# Designing a nanobody against phosphoribosylglycinamide formyltransferase

The target was phosphoribosylglycinamide formyltransferase from Leptospiraceae, an enzyme of purine biosynthesis.

Target sequence: MARIVALASGKGTNFRALLEAAAEGRIFEAEFVGLVVDRPHTGAEEAAHEAGIECTVVDYKSFASRKEYDQAFAKAVADYAPDLIVAAGYMRILDDDFVRSYPNRILNIHPSLLPAFPGLHAQRQALEYGVKVSGCTVHFVDEGLDSGPIVVQRAVSVPEGADEAQLTALIRSVEHESYIEAVSLFCEGRLRFDDRRVVILPGREE

Starting nanobody (VHH) sequence: QVQLQESGGGLVQAGGSLRLSCAASGSSISNFAMGWYRQAPGKQREFVAISTPLENVEAGSVKGRFTISRDNAKNTVYLQMNSLEPEDTAVYYCNVNNGVDQYWGQGTQVTVSA

Predicted complex (target, then binder):
């Protein structure tokens, strides 16, 4: 049974999708034990309350320094004793010491086919470049920008005439299932790490 | 292969309404993104509305006037167009996106007279 902590800064749409999948029995061997948010009054906190999941608010604005924030954040996460951390709309850069404390145990989802278009506004970058195919990537977090080992990628064709709102909706339509798949693979013990590559192992049953 | 057939276009006076339909065949659309695009003469094709299993989004230029909807049981997507303006005159195309593949309908003409 894997203990999962989610991180969020806002609405928490991917977090809510993961909770719903778990409640439907679609994520085996998983228990969401907490949510850590960097500000009060988020949609993610509301989702946690509705699902009976503890939420810890580490209010960034209440700390005198980034260092003090990072220490409180790391403690809040560590107090849940997670096996897996899922970043679900968490908007701050994770501290290097924090990342190094959880090697291959922090997942993030990014709205491009990495390594293309890292960083903010990936959908806008993609449209401005004129790609015909985009998508999303679920990857482990390392110290680089959107650069850690990839678990799942899902492609979407970019229609002629698309704008940022449409591409965002298209990519979002494959994000939830992609994240659910990646979390399920982790919790079922089906990920083997071969340097920076992730090998997906076959399931045990059948 | 998914095949798409648009219907419901025609001539309407400014301020009027039309409802476009796009019937899909060859595969269920319940897990696909379905959209409406339009192209006026001499202009590039532009996004009008999209319906995914998660949400519906209308382009800013038509928000509040146009509404996309779907009926998965009938394998059909609709575009309700209200408060039509002459600038809405275009060929309207249905699109289905199942990820890497896209399919387009042949289009239906909408003409809005002053």
């Amino acid at each position: 049974m894997a203990r999962i902590v989610a991180l969020a800064s806002g609405k928490g749409t991917n977090f809510r999708a993961l909770l719903e999948a778990a409640a439907e029995g679609r994520i085996f061997e998983a228990e969401f034990v907490g949510l850590v948010v960097d500000r009060p009054h988020t949609g993610a906190e509301e989702a946690a309350h509705e699902a009976g999941i503890e939420c810890t608010v580490v209010d960034y604005k209440s700390f005198a320094s980034r260092k003090e924030y990072d220490q409180a954040f790391a403690k809040a996460v560590a107090d849940y004793a997670p096996d897996l951390i899922v970043a679900a709309g968490y908007m701050r850069i994770l501290d290097d010491d924090f990342v190094r404390s959880y090697p291959n145990r922090i997942l993030n989802i990014h709205p491009s086919l990495l390594p293309a278009f890292p960083g903010l506004h990936a959908q806008r970058q993609a449209l401005e470049y004129g790609v015909k195919v985009s998508g999303c990537t679920v990857h482990f977090v390392d110290e680089g920008l959107d650069s850690g080992p990839i678990v799942v990628q899902r492609a979407v064709s970019v229609p002629e005439g698309a704008d940022e709102a449409q591409l965002t909706a298209l990519i979002r339509s494959v994000e939830h299932e992609s994240y659910i798949e990646a979390v399920s693979l982790f919790c079922e013990g089906r990920l083997r790490f071969d340097d920076r590559r992730v090998v997906i192992l076959p399931g045990r049953e059948e | 292969q998914v095949q798409l057939q648009e219907s419901g276009g025609g001539l309407v006076q400014a301020g009027g309404s039309l409802r476009l339909s796009c019937a899909a065949s060859g595969s269920s659309i319940s897990n696909f993104a379905m959209g409406w695009y339009r192209q006026a003469p001499g202009k590039q094709r532009e996004f009008v509305a999209i319906s995914t299993p998660l949400e519906n989004v209308e382009a800013g230029s038509v928000k509040g006037r146009f509404t996309i909807s779907r009926d998965n049981a009938k394998n059909t997507v609709y575009l309700q167009m209200n408060s039509l303006e002459p600038e809405d005159t275009a060929v309207y195309y249905c699109n289905v996106n199942n990820g890497v593949d896209q399919y387009w309908g042949q289009g239906t003409q909408v003409t809005v007279s002053a």

The target site comprised a strand (Ala155 to Ser157), the following loop (through Asp163) and a helix face (Ala165 to His176). Numbering is sequential along each chain and follows no antibody scheme. All structures and outcomes here are model predictions, unverified by experiment. Each round mutated the baseline, meaning the best binder up to that point.

## 1. p.Leu54Glu

Leu54, in the binder's CDR2, lay against target Arg172 and His176. With p.Leu54Glu, the predicted association was disfavored relative to the baseline. Glutamate hydrogen-bonded to His176 but lost Arg172, and binder Gly99 lost a hydrogen bond to target Ser157. The new polar contact apparently could not replace leucine's nonpolar packing.

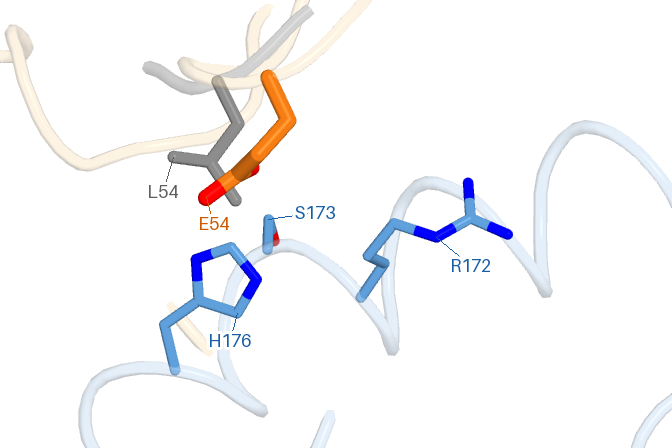
The binder's p.Leu54Glu near target Arg172, Ser173 and His176, with the old side chain gray, the new one orange and target residues blue. The close-ups each come from a single predicted structure, whose polar contacts are dashed; only those that persist from model to model count as bonds in the text.

## 2. p.Asn95Leu/p.Asn97Asp

In CDR3, Asn95 grazed target Pro159, while Asn97 hydrogen-bonded to the target's Ser157 backbone and touched Leu170. Introducing both mutations sharply lowered predicted affinity, and the binder could not be placed reliably. Aspartate lacks asparagine's hydrogen-bond donor, a plausible cause, though Leu95 may also have contributed.

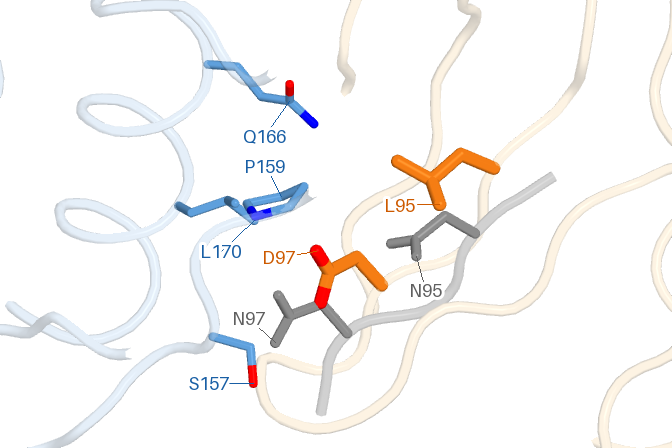
p.Asn95Leu/p.Asn97Asp with target Ser157, Pro159, Gln166 and Leu170.

## 3. p.Ala33Asp/p.Gln102Ala

Ala33 in CDR1 brushed target Leu170. Gln102 in CDR3 rested on target Ser157 and Pro159 and hydrogen-bonded to the Val158 backbone. Carrying both mutations, the modelled complex appeared far less stable than the baseline and had no dependable arrangement. A charge beside leucine, the loss of glutamine's reach, or both could have been responsible.

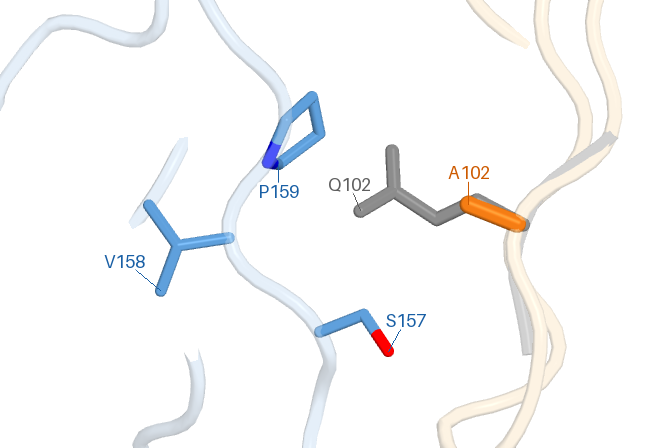
p.Gln102Ala, overlaid on the earlier design's pose, with target Ser157, Val158 and Pro159.

## 4. p.Gly99Arg

Gly99 in CDR3 paired backbone to backbone with target Ser157. The prediction for p.Gly99Arg was unfavorable. Arginine kept the pairing and reached target Val174, but came close to target Arg154, where like charges probably repelled.

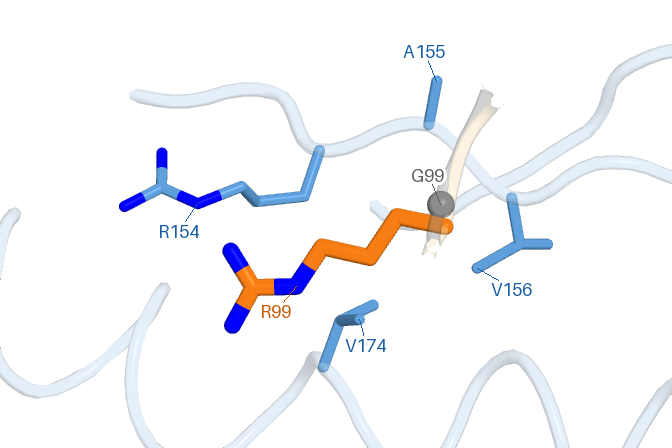
p.Gly99Arg with target Arg154, Ala155, Val156 and Val174.

## 5. p.Ile50Arg

Ile50 in CDR2 sat against Gln166 and Leu170 on the target helix. When p.Ile50Arg was applied, contact was expected to weaken greatly, and no credible binding orientation emerged. A long, charged side chain probably could not fit against this part of the helix.

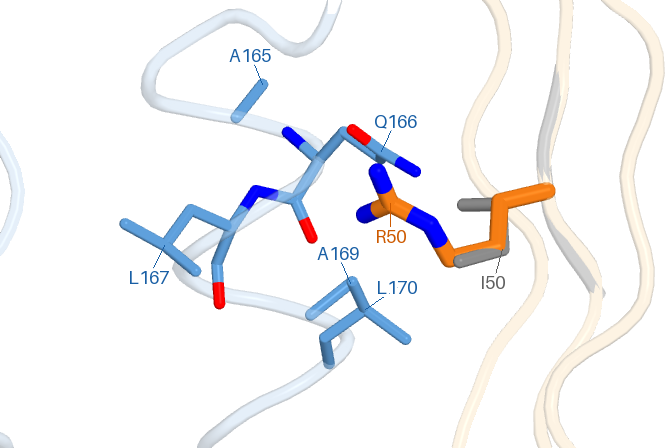
p.Ile50Arg, overlaid on the earlier design's pose, with target Ala165, Gln166, Leu167, Ala169 and Leu170.

## 6. p.Asn98Arg

Asn98 in CDR3 had no persistent contact with the target. For the binder carrying p.Asn98Arg, the computed association was favored, and it became the baseline. Arginine made no lasting contact either, and binder Tyr37 stopped packing against target Gln166. The contacts did not explain the gain.

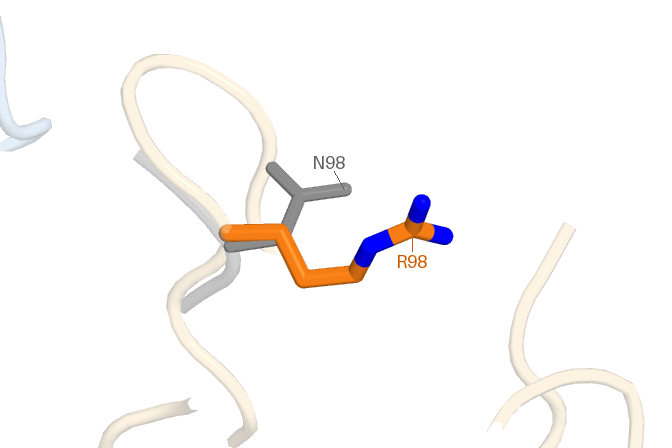
p.Asn98Arg, with no target residue near enough to draw.

## 7. p.Asn97Gln

Binder Asn97 bridged the target's strand and helix, bonding to the Ser157 backbone and touching Leu170. Introducing p.Asn97Gln raised predicted affinity, and the mutation was carried forward.

Glutamine kept both interactions and also leaned on Ser157. Binder Tyr37 regained its packing against target Gln166, and binder Val100 reached target Val156. The extra methylene likely filled the space better while preserving the amide donor.

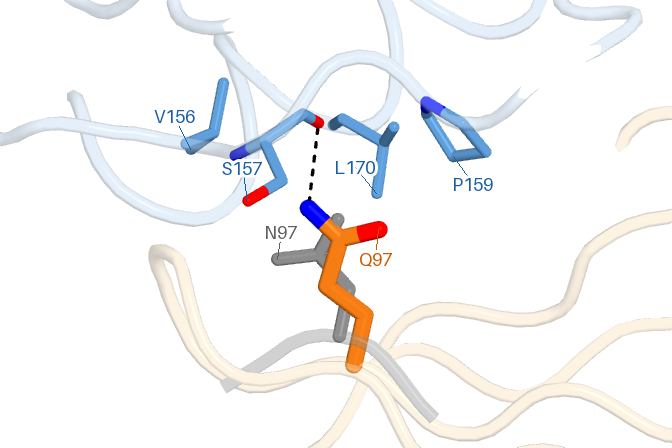
p.Asn97Gln with target Val156, Ser157, Pro159 and Leu170.

## 8. p.Met34Leu/p.Asn56Ile/p.Glu58Tyr

Met34 in CDR1 and Asn56 and Glu58 in CDR2 all lacked consistent target contacts. With these mutations, the modelled complex appeared more stable, and all three entered the baseline.

None of the new residues engaged the target steadily. Binder Trp104 gained contact with target Pro159 as binder Gln102 lost it, and Tyr37 again lost its packing against Gln166. The benefit may have been indirect and could not be assigned to any one mutation.

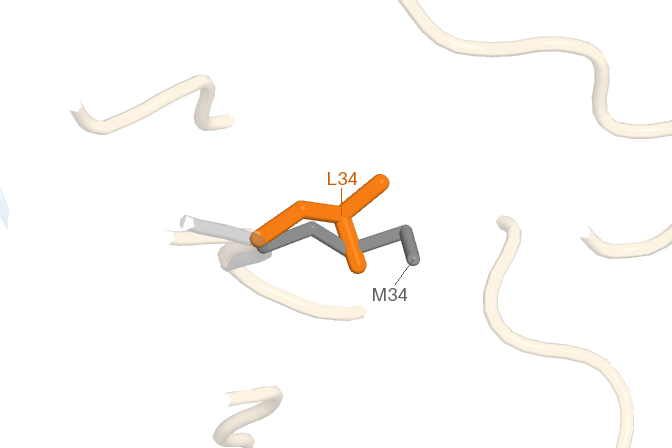
p.Met34Leu, with no target residue within drawing range.

## 9. p.Thr52Arg/p.Leu54Asp

In CDR2, Thr52 touched target Ala169 and Ser173, and Leu54 touched Arg172 and His176. The pair was predicted to be strongly unfavorable, leaving the binder's placement uncertain. Arginine may have crowded the helix, and aspartate may have forfeited leucine's packing, but their effects were not separated.

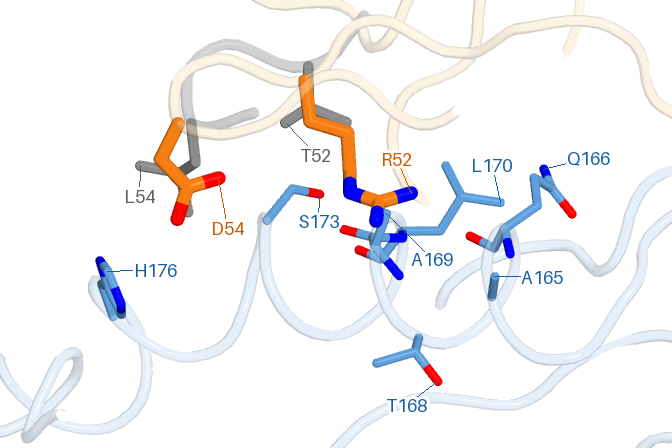
p.Thr52Arg/p.Leu54Asp, overlaid on the earlier design's pose, with target Ala165, Gln166, Thr168, Ala169, Leu170, Ser173 and His176.

## 10. p.Glu55Asp

Glu55 in CDR2 formed a salt bridge with target Arg172 and lay along both that residue and Ala169. With p.Glu55Asp, binding was expected to weaken.

Aspartate kept the bridge and the Ala169 contact but no longer packed against Arg172. Target Pro159 also traded binder Trp104 for Gln102. Side-chain length seemed to matter here as well as charge.

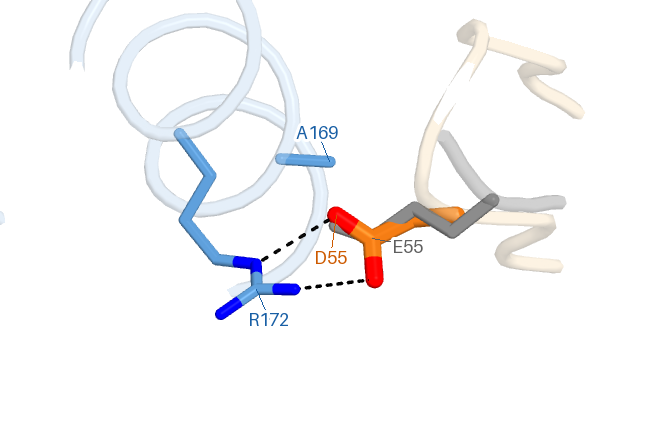
p.Glu55Asp with target Ala169 and Arg172.

## 11. p.Leu54Phe/p.Gly99Pro

Binder Leu54 contacted target Arg172 and His176, while binder Gly99 paired with the target's Ser157 backbone. With both mutations, the predicted association was heavily disfavored.

Phenylalanine kept His176 but exchanged Arg172 for Ser173. Proline retained the backbone pairing and touched target Val174, and binder Gln102 regained Pro159. Losing the Arg172 contact or stiffening CDR3 might have outweighed these additions.

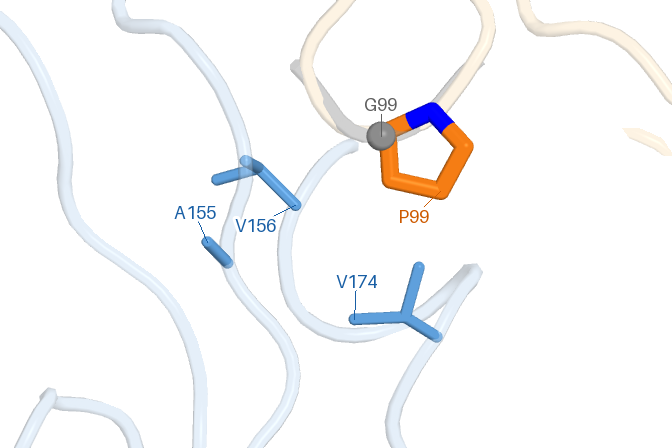
p.Gly99Pro with target Ala155, Val156 and Val174.

## 12. p.Glu55Gly

Binder Glu55 supplied the salt bridge to target Arg172 and packed against it and Ala169. Introducing p.Glu55Gly greatly lowered predicted affinity.

Glycine held none of these contacts, and binder Thr52 lost target Ser173, although Tyr37 recovered its packing against Gln166. The cost was larger than with aspartate, suggesting that the salt bridge was an important anchor.

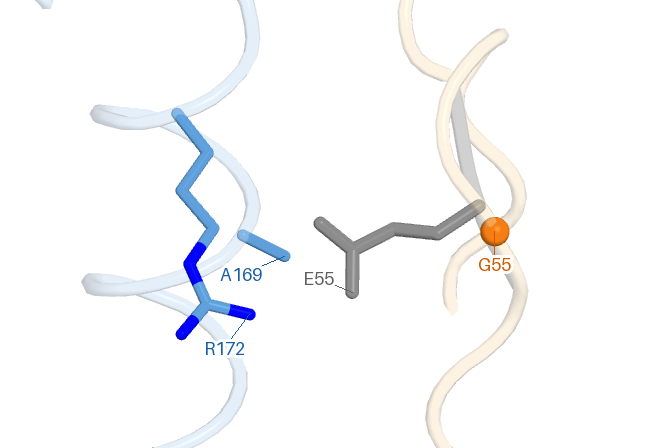
p.Glu55Gly with target Ala169 and Arg172.

## 13. p.Ile50Ser/p.Val100Thr

Binder Ile50 rested on target Gln166 and Leu170. Val100 in CDR3 touched target Ala155 and Val156, and its backbone hydrogen-bonded to Ser157. Carrying both mutations, the computed complex appeared more stable, and this binder became the baseline.

Serine replaced isoleucine's packing with a hydrogen bond to Gln166, while threonine, similar in shape to valine, kept the strand contacts. Binder Gln102 regained target Pro159, and Thr52 lost Ser173. The new hydrogen bond plausibly helped, but neither mutation was tried alone.

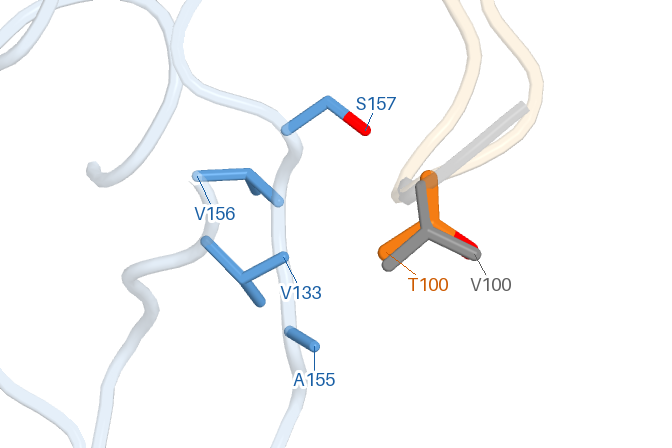
p.Val100Thr with target Val133, Ala155, Val156 and Ser157.

## 14. p.Pro53Leu/p.Leu54Trp/p.Gly99Ile

In CDR2, Pro53 skimmed target Ser173 and Leu54 met Arg172 and His176. In CDR3, Gly99 paired with target Ser157. The prediction for this combination was strongly unfavorable.

Leu53 had no stable contact, and Ile99 kept the backbone pairing. Tryptophan, like phenylalanine, touched Ser173 and His176 but lost Arg172. An aromatic ring may have fitted poorly there, though changes to either loop's shape could also have contributed.

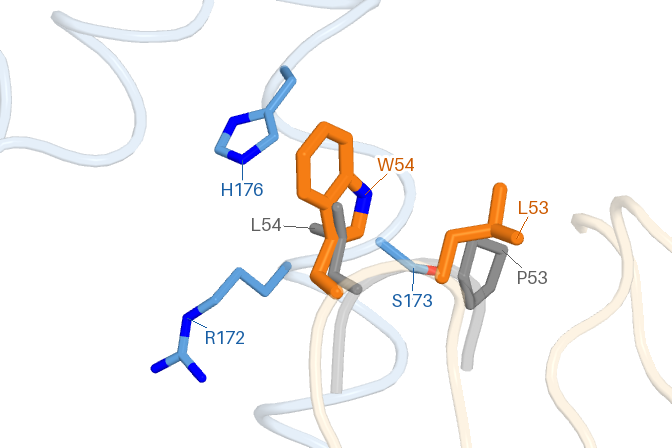
p.Pro53Leu/p.Leu54Trp with target Arg172, Ser173 and His176.

## 15. p.Gln97Phe/p.Gly99Ser/p.Thr100Leu

In CDR3, Gln97, Gly99 and Thr100 all hydrogen-bonded to target Ser157. Gln97 also touched target Leu170, and Thr100 touched Ala155 and Val156. When the three mutations were applied, binding was expected to weaken considerably.

Phenylalanine contacted Pro159 instead of Ser157 and Leu170, and binder Gln102 lost Pro159. Serine added a hydrogen bond to the Ala155 backbone, and leucine exchanged Val156 for target Val133. Both kept their backbone bonds to Ser157. Losing the amide at position 97 was a likely contributor, although it was not isolated.

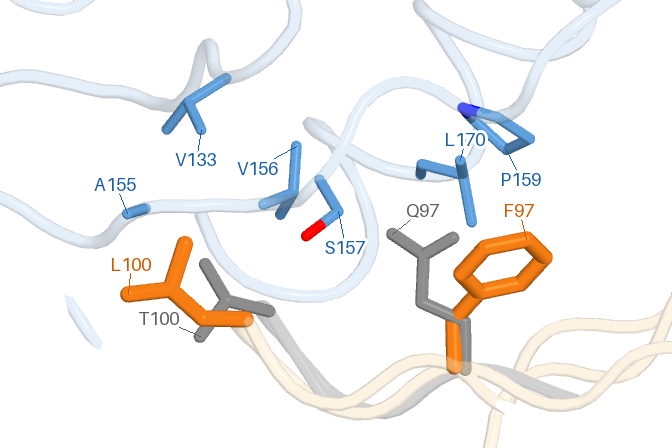
p.Gln97Phe/p.Thr100Leu with target Val133, Ala155, Val156, Ser157, Pro159 and Leu170.

## The final design

The best binder came from round 13 and carried p.Met34Leu/p.Ile50Ser/p.Asn56Ile/p.Glu58Tyr/p.Asn97Gln/p.Asn98Arg/p.Val100Thr. It was predicted to bind far better than the starting nanobody, with a confidently modelled interface.

Final sequence: QVQLQESGGGLVQAGGSLRLSCAASGSSISNFALGWYRQAPGKQREFVASSTPLEIVYAGSVKGRFTISRDNAKNTVYLQMNSLEPEDTAVYYCNVQRGTDQYWGQGTQVTVSA

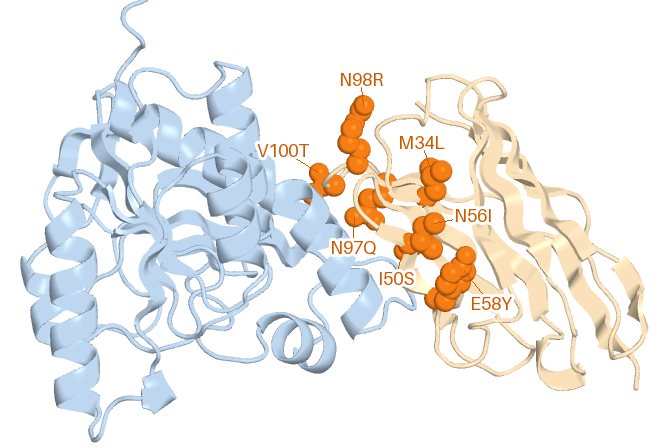
The whole final complex, with the target pale blue, the binder pale orange and side chains that differ from the start as orange spheres.

## What this target wants from a binder

Along the target strand, the predictions favored a CDR3 hydrogen-bonded to Ser157: glutamine at binder position 97, glycine at 99, and a compact, branched threonine or valine at 100. Along the helix, they favored glutamate at 55 for its charge and reach toward Arg172, and leucine at 54 against Arg172 and His176. Small residues suited the binder positions nearby, with Ser50 bonding to target Gln166 and Thr52 touching Ala169.

The target loop was held by binder Tyr37, Gln102 and Trp104 around Pro159, and by Phe47, whose backbone paired with Gly161. Of these, only Gln102 was varied. Arg98 and the Leu34/Ile56/Tyr58 set were favored without any steady target contact.

The predictions argued against arginine at binder positions 50 and 99, glutamate at 54, and shortening Glu55. Aromatic residues at 54 or 97, aspartate at 33, 54 or 97, arginine at 52, alanine at 102 and the other replacements for Gly99 also fared poorly, but only in combinations, so their individual costs remained uncertain.